Side-chain changes in a nanobody against an Lrp/AsnC domain protein

The target was an Lrp/AsnC ligand binding domain-containing protein from Actinoallomurus, and the binder was a 121-residue nanobody.

Target sequence: MATVSTKSDRTTVIEALVRIRMADQVPPEPFETWLRDRPAVRGVWSLSGDCDYEIRLTTASLDELTAELRALRHQGVEQTNTCLLLREIF

Starting nanobody: QVQLQESGGGVVGPGGSLRLACAFSGRITSNSVMAWFRQTPGEERDFVAAISLGGGGTSYGDFVEGRFTITRDNAKNTVNLQMNFLKPEDTADYYCAAAVDKYTYSGYDYWGQGTQVTVSS

Backbone model:
Amino acid sequence: MATVSTKSDRTTVIEALVRIRMADQVPPEPFETWLRDRPAVRGVWSLSGDCDYEIRLTTASLDELTAELRALRHQGVEQTNTCLLLREIF
Amino acid sequence: QVQLQESGGGVVGPGGSLRLACAFSGRITSNSVMAWFRQTPGEERDFVAAISLGGGGTSYGDFVEGRFTITRDNAKNTVNLQMNFLKPEDTADYYCAAAVDKYTYSGYDYWGQGTQVTVSS
């Protein structure tokens, strides 16, 4: 028996921004295609400077976030930096 | 707008297998994500697995350790969880959940009623 819920139900979300520098010679298009299909990836930006991408993750739990970060590390990334979004100020 | 119905729970001995199914209907698209969670009384809900309905990308909780597989059956509009090498620690209520549009997602929007899995030693 199925249950229909609204957003006001007790679902807690965790949002993270992950900045990534890719290892040398990793092709961008296969990686970007893979990102598009990840369950928790909500947005991806290409960056100038020392990092190649910023990725927004939204998950229902820390376990789900950890699973996505683990999957990301297998994709030829050299360095990642993960920040949790704590509150929206504006 | 979305209905989810779990099935396939039951009682099994350690090392056994079960296959859970979540039948879905309504506004589910290639932008949707479906997932399995589990919960034991008095504990927080554990993330088990998720699948993106576009290209089938999957994610699994650490405790799964390769024992469970989430898949989609396009012909039956179901998402299935194959559970192998079951342990007593896997005893829980298992819930199917859906996020209709992952790009406007702020949590899983819809939840099923759950199906009990009991692994008795």

The site centred on target residues Leu35 to Arg42, running from a helix through a loop into a strand, and Thr58 to Arg70, ending in another helix. Numbering is sequential along each chain, not by an antibody scheme. All structures and effects on binding were computational predictions rather than measurements. Each variant was made from, and compared with, the template, meaning the best design so far.

1. The changes p.Ala50Leu/p.Ser59Val likely made the nanobody a far looser binder, and the template stayed. In CDR2, Ala50 had rested against target Pro39, and Ser59 had hydrogen-bonded to target Glu68. The variant could not be docked reliably. Leucine may have crowded the proline, and valine has no hydroxyl, but the two effects could not be separated.

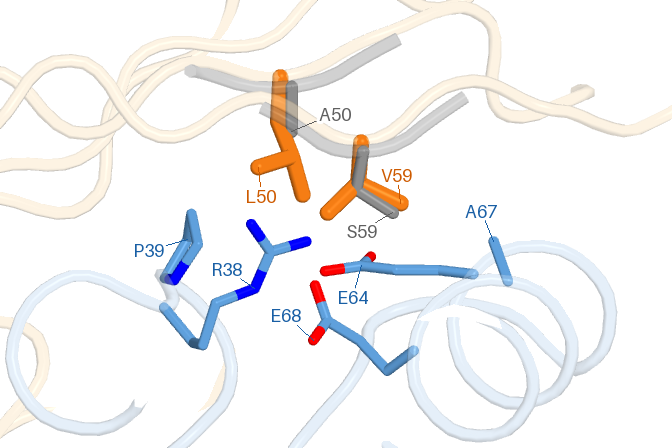
The p.Ala50Leu/p.Ser59Val changes near target Pro39 and Glu68, with old side chains gray, new ones orange and target residues blue. Throughout, dashed lines are the polar contacts of just the one model drawn; the text goes by what most predictions agree on, which may be fewer bonds.

2. After p.Thr104Gly, predicted affinity was about the same, so the change was not kept. Neither threonine nor glycine at this CDR3 position touched the target consistently, suggesting that the side chain contributed little.

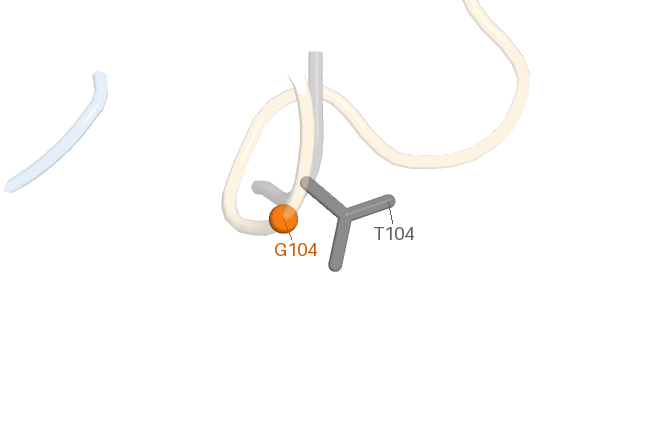
The p.Thr104Gly change, with no target residue near enough to draw.

3. Versus the template, p.Tyr103Phe was predicted to bind about equally well, and was set aside. Tyr103 in CDR3 had only grazed target Arg36, Val41 and Arg42, whereas phenylalanine lay against both arginines. Binder Ser52 gained a hydrogen bond to the target Asp37 backbone, but binder Tyr108 stopped packing against target Glu64. The hydroxyl at position 103 seemed dispensable.

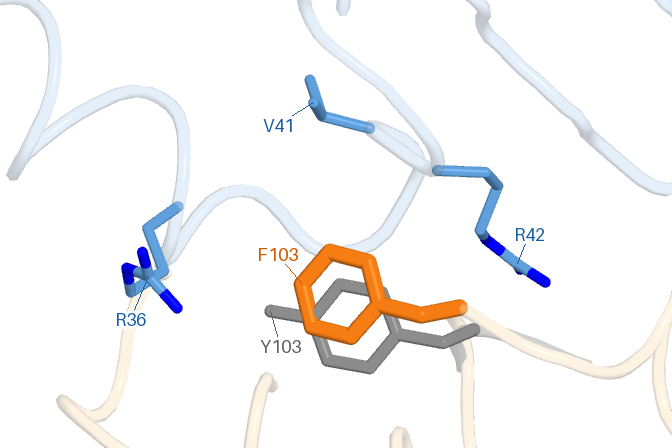
The p.Tyr103Phe change beside target Arg36, Val41 and Arg42.

4. The change p.Ser59His likely loosened binding and was dropped. Histidine kept serine's hydrogen bond to target Glu68, added one to Glu64, and pressed against Pro39 and Glu64. However, the binder's framework lost contacts from Phe47 to target Asp63 and from Tyr60 to target Arg70, while binder Tyr108 lost its packing on Glu64. The larger ring may have gained its contacts by displacing others.

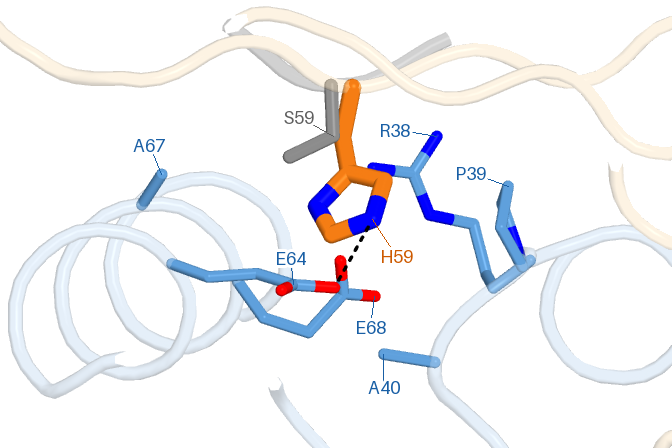
The p.Ser59His change among target Pro39, Glu64 and Glu68.

5. After p.Ala99Arg, predicted affinity was higher, and this variant became the template. Ala99 in CDR3 had made no lasting contact. Arginine lay along target Thr58 and hydrogen-bonded to the backbones of target Pro39 and Thr58, as suits a long side chain tipped with donors. This apparently outweighed losses that included the hydrogen bonds from binder Ser59 to target Glu68 and from binder Lys102 to target Arg42.

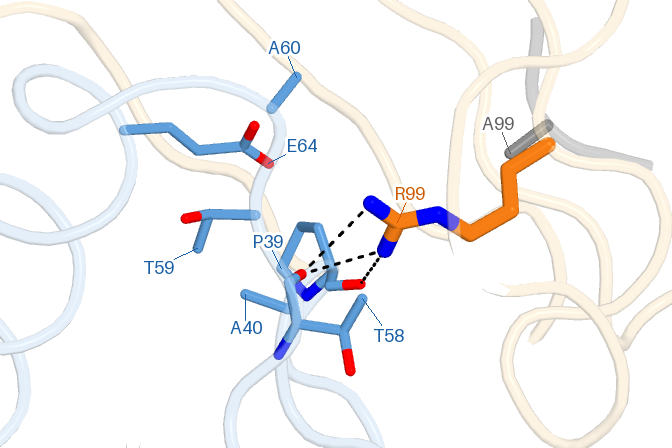
The p.Ala99Arg change near target Pro39, Ala40 and Thr58.

6. Versus the new template, p.Ala50Leu/p.Ser52Arg was probably a much weaker binder, and was discarded. Binder Ala50 had touched target Pro39, while Ser52 in CDR2 had nestled against target Asp37 and hydrogen-bonded to it. No dependable binding arrangement emerged. Arginine can pair with aspartate, but both replacements may have been too bulky here; neither was tested alone.

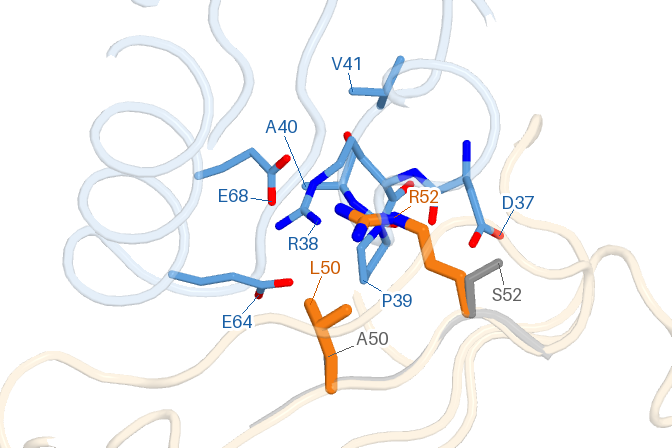
The p.Ala50Leu/p.Ser52Arg changes, overlaid on the template's pose, near target Asp37 and Pro39.

7. The change p.Tyr108Leu likely gave a looser binder, leaving the template in place. Tyr108 in CDR3 had leaned on target Ala60 and hydrogen-bonded to target Glu64. Leucine did neither and met target Lys7 instead, while binder Ser106 lost contact with target Val13. This spot appeared to suit a ring carrying a hydrogen-bond donor.

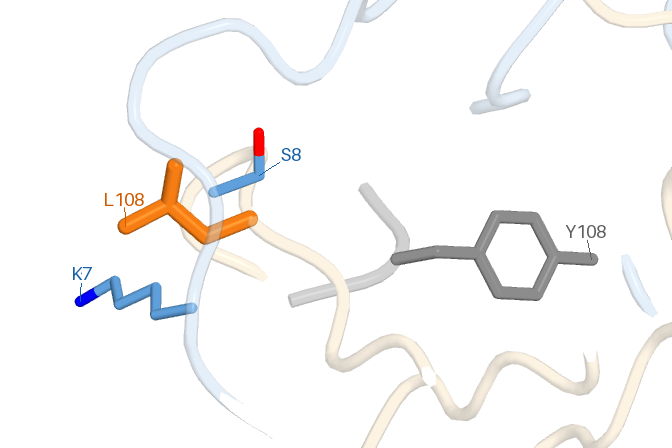
The p.Tyr108Leu change near target Lys7 and Ser8, with the old binder overlaid on the new pose.

8. After p.Gly57Ser/p.Tyr103Phe, predicted affinity was higher, and both changes entered the template. Gly57 in CDR2 had bonded to target Asp37 through its backbone alone. Serine retained that bond, added another through its hydroxyl, and fitted against target Asp37 and Arg38. Phe103 touched target Arg36 as well as tyrosine's partner, Arg42. Binder Ser52 and Thr104 also gained hydrogen bonds, to target Asp37 and Arg42 respectively. Since p.Tyr103Phe alone had been neutral in an earlier template, serine was the likelier contributor, though it was never tested separately.

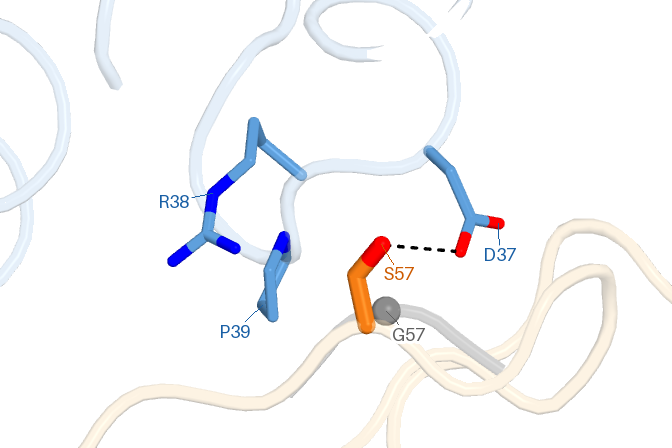
The p.Gly57Ser change beside target Asp37, Arg38 and Pro39.

9. Versus this template, p.Arg99Trp was probably a far weaker binder, so arginine stayed. Tryptophan still touched target Thr58 but lost arginine's hydrogen bonds to the Pro39 and Thr58 backbones. Binder Thr104 and Ser106 also lost their bonds to target Arg42. Beyond missing arginine's bonds, the rigid ring may have disturbed CDR3.

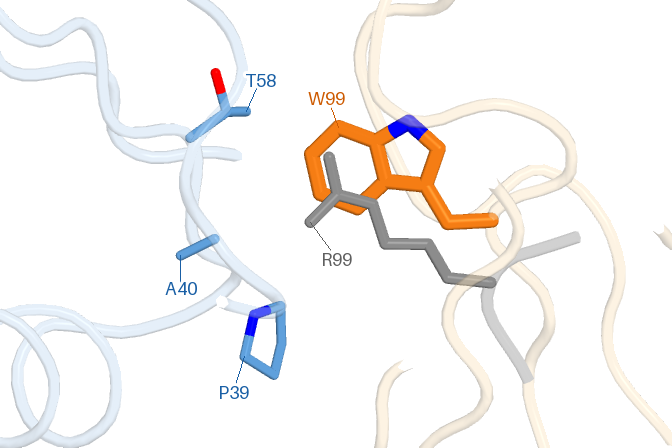
The p.Arg99Trp change near target Pro39, Ala40 and Thr58.

10. The change p.Gly55His likely made binding neither tighter nor looser, and was not adopted. Histidine preserved this CDR2 position's backbone hydrogen bond to target Asp37 and added packing against it. The useful contact seemed to be the main-chain one, which either residue could supply.

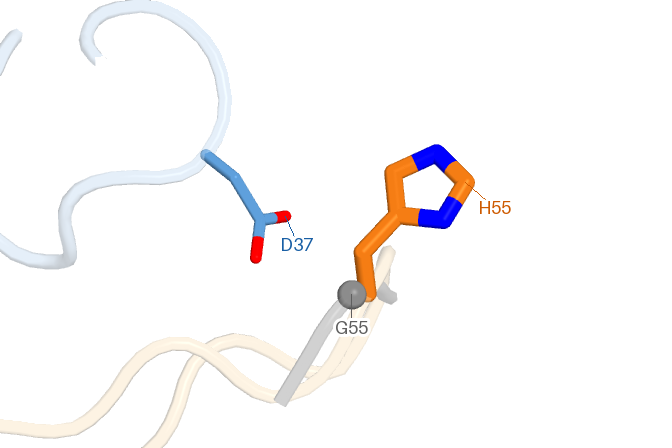
The p.Gly55His change beside target Asp37.

11. After p.Gly54Met, predicted affinity was essentially unchanged, and the template stood. Gly54 in CDR2 had just brushed target Asp37, whereas methionine lay against target Arg36. Binder Lys102 gained a hydrogen bond to the target Val41 backbone, but binder Thr104 lost its bond to target Arg42. These differences may have been minor or cancelled out.

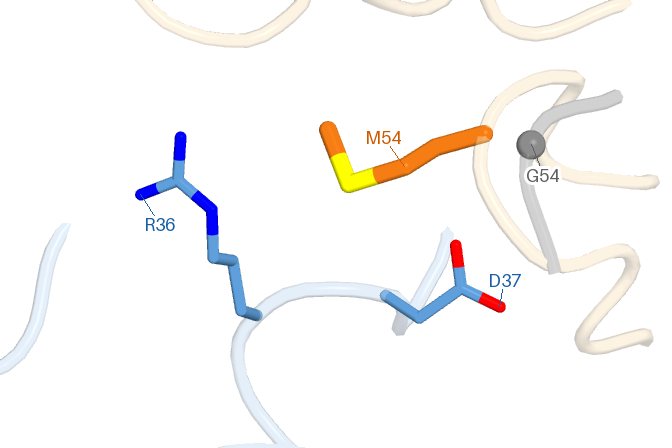
The p.Gly54Met change near target Arg36 and Asp37.

12. Versus the template, p.Ser52His was probably the weaker binder, and was not retained. Like serine, histidine hydrogen-bonded to the side chain and backbone of target Asp37, and it also reached target Pro39. Yet binder Gly56 lost its bond to Asp37, and binder Phe103 came away from target Arg42. The ring was perhaps too large for the loop to sit as before.

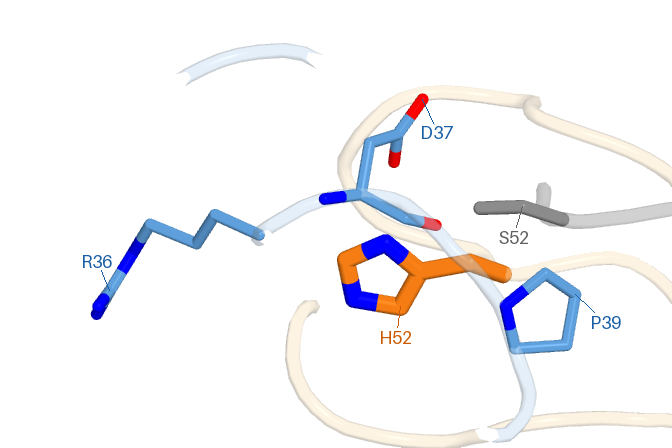
The p.Ser52His change among target Arg36, Asp37 and Pro39.

13. The change p.Ser106Gln likely left binding about as tight, and was not carried forward. Ser106 in CDR3 had touched target Val13 and hydrogen-bonded to target Arg42. Glutamine only skimmed these and nearby residues, and binder Thr104 also lost its bond to Arg42. The contacts did not explain the neutral result.

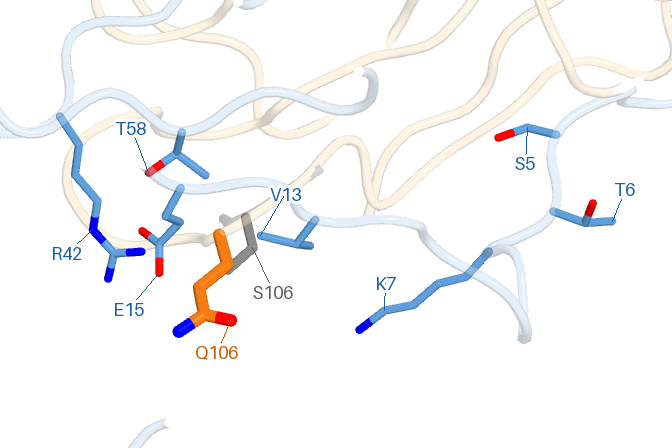
The p.Ser106Gln change near target Val13, Glu15, Arg42 and Thr58.

14. After p.Gly56Lys/p.Tyr108Glu, predicted affinity was much lower, so the template remained. The backbone of Gly56 in CDR2 had bonded to target Asp37, and binder Tyr108 had engaged target Ala60 and Glu64. The variant had no trustworthy placement on the target. Lysine may have strained the glycine-rich loop, and glutamate may have been repelled by Glu64, but their shares were unknown.

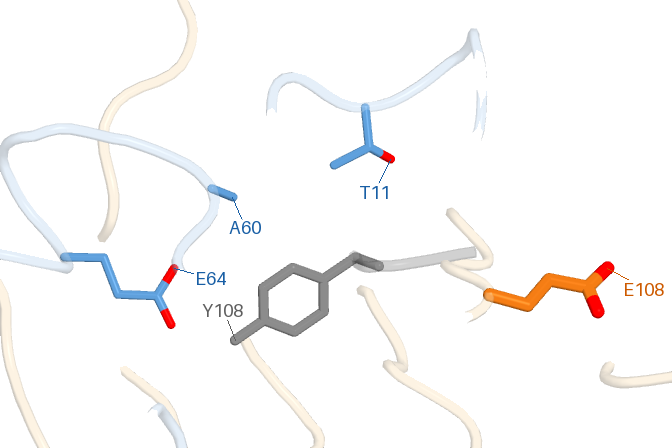
The p.Tyr108Glu change, overlaid on the template's pose, near target Thr11, Ala60 and Glu64.

15. Versus the template, p.Ser52Gly was probably the weaker binder, and serine stayed. Glycine gave up serine's hydrogen bonds and packing with target Asp37, leaving only a faint contact with target Pro39. Together with variant 12, this suggested that position 52 needed both small size and a polar group.

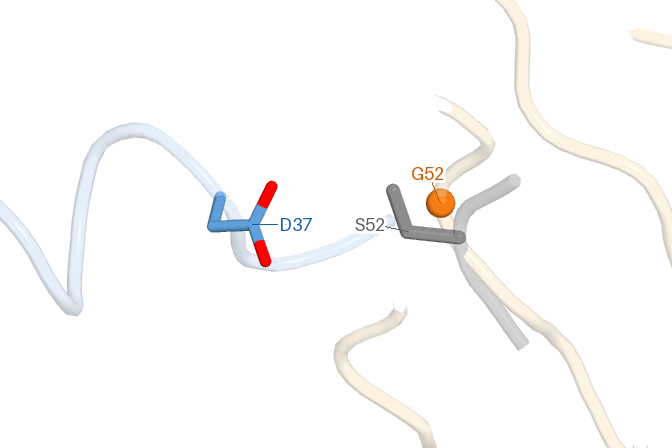
The p.Ser52Gly change beside target Asp37.

16. The changes p.Ser59Met/p.Tyr108Thr likely made binding far looser, and neither was kept. Binder Ser59 had by now touched the target only lightly, whereas methionine pressed against target Pro39, Ala40, Glu64 and Glu68. Thr108 met target Lys7 instead of Ala60 and Glu64, and binder Arg99 lost its bond to target Pro39 and its packing on target Thr58. Both changes plausibly hurt, since variants 4 and 7 had shown each position to be sensitive.

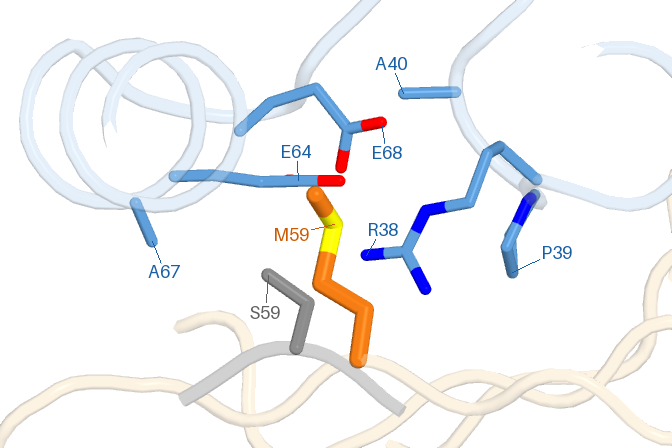
The p.Ser59Met change among target Pro39, Ala40, Glu64 and Glu68.

The best design overall was variant 8, carrying p.Gly57Ser/p.Ala99Arg/p.Tyr103Phe. It was predicted to bind far better than the starting nanobody, with a confidently modelled interface.

Final nanobody: QVQLQESGGGVVGPGGSLRLACAFSGRITSNSVMAWFRQTPGEERDFVAAISLGGGSTSYGDFVEGRFTITRDNAKNTVNLQMNFLKPEDTADYYCAARVDKFTYSGYDYWGQGTQVTVSS

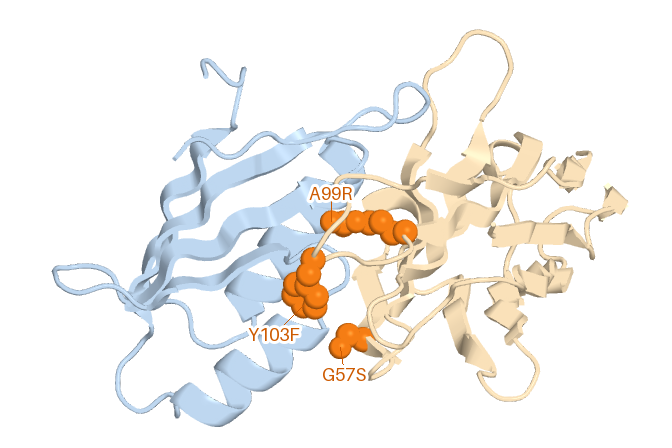
The whole final complex, with the target pale blue, the binder pale orange and side chains differing from the start as orange spheres.

For this target, the predictions favored a compact CDR2 around target Asp37, with small hydroxyl side chains at binder positions 52 and, less certainly, 57, supported by backbone bonds from 55 and 56. In CDR3 they favored arginine at 99, reaching the target Pro39 and Thr58 backbones, and tyrosine at 108, facing target Ala60 and Glu64. Either aromatic residue served at 103, and binder positions 54, 55, 104 and 106 tolerated the replacements tried. Binder Phe47 against target Asp63 and Glu64, and the salt bridge from binder Asp62 to target Arg70, persisted in the final model but were never varied.

The predictions argued against bulk at binder positions 52 and 59, glycine at 52, tryptophan at 99 and removal of Tyr108. Leucine at 50 and lysine at 56 were suspect, though tested only in pairs. Extra contacts tended not to help when they cost the neighbouring residues theirs.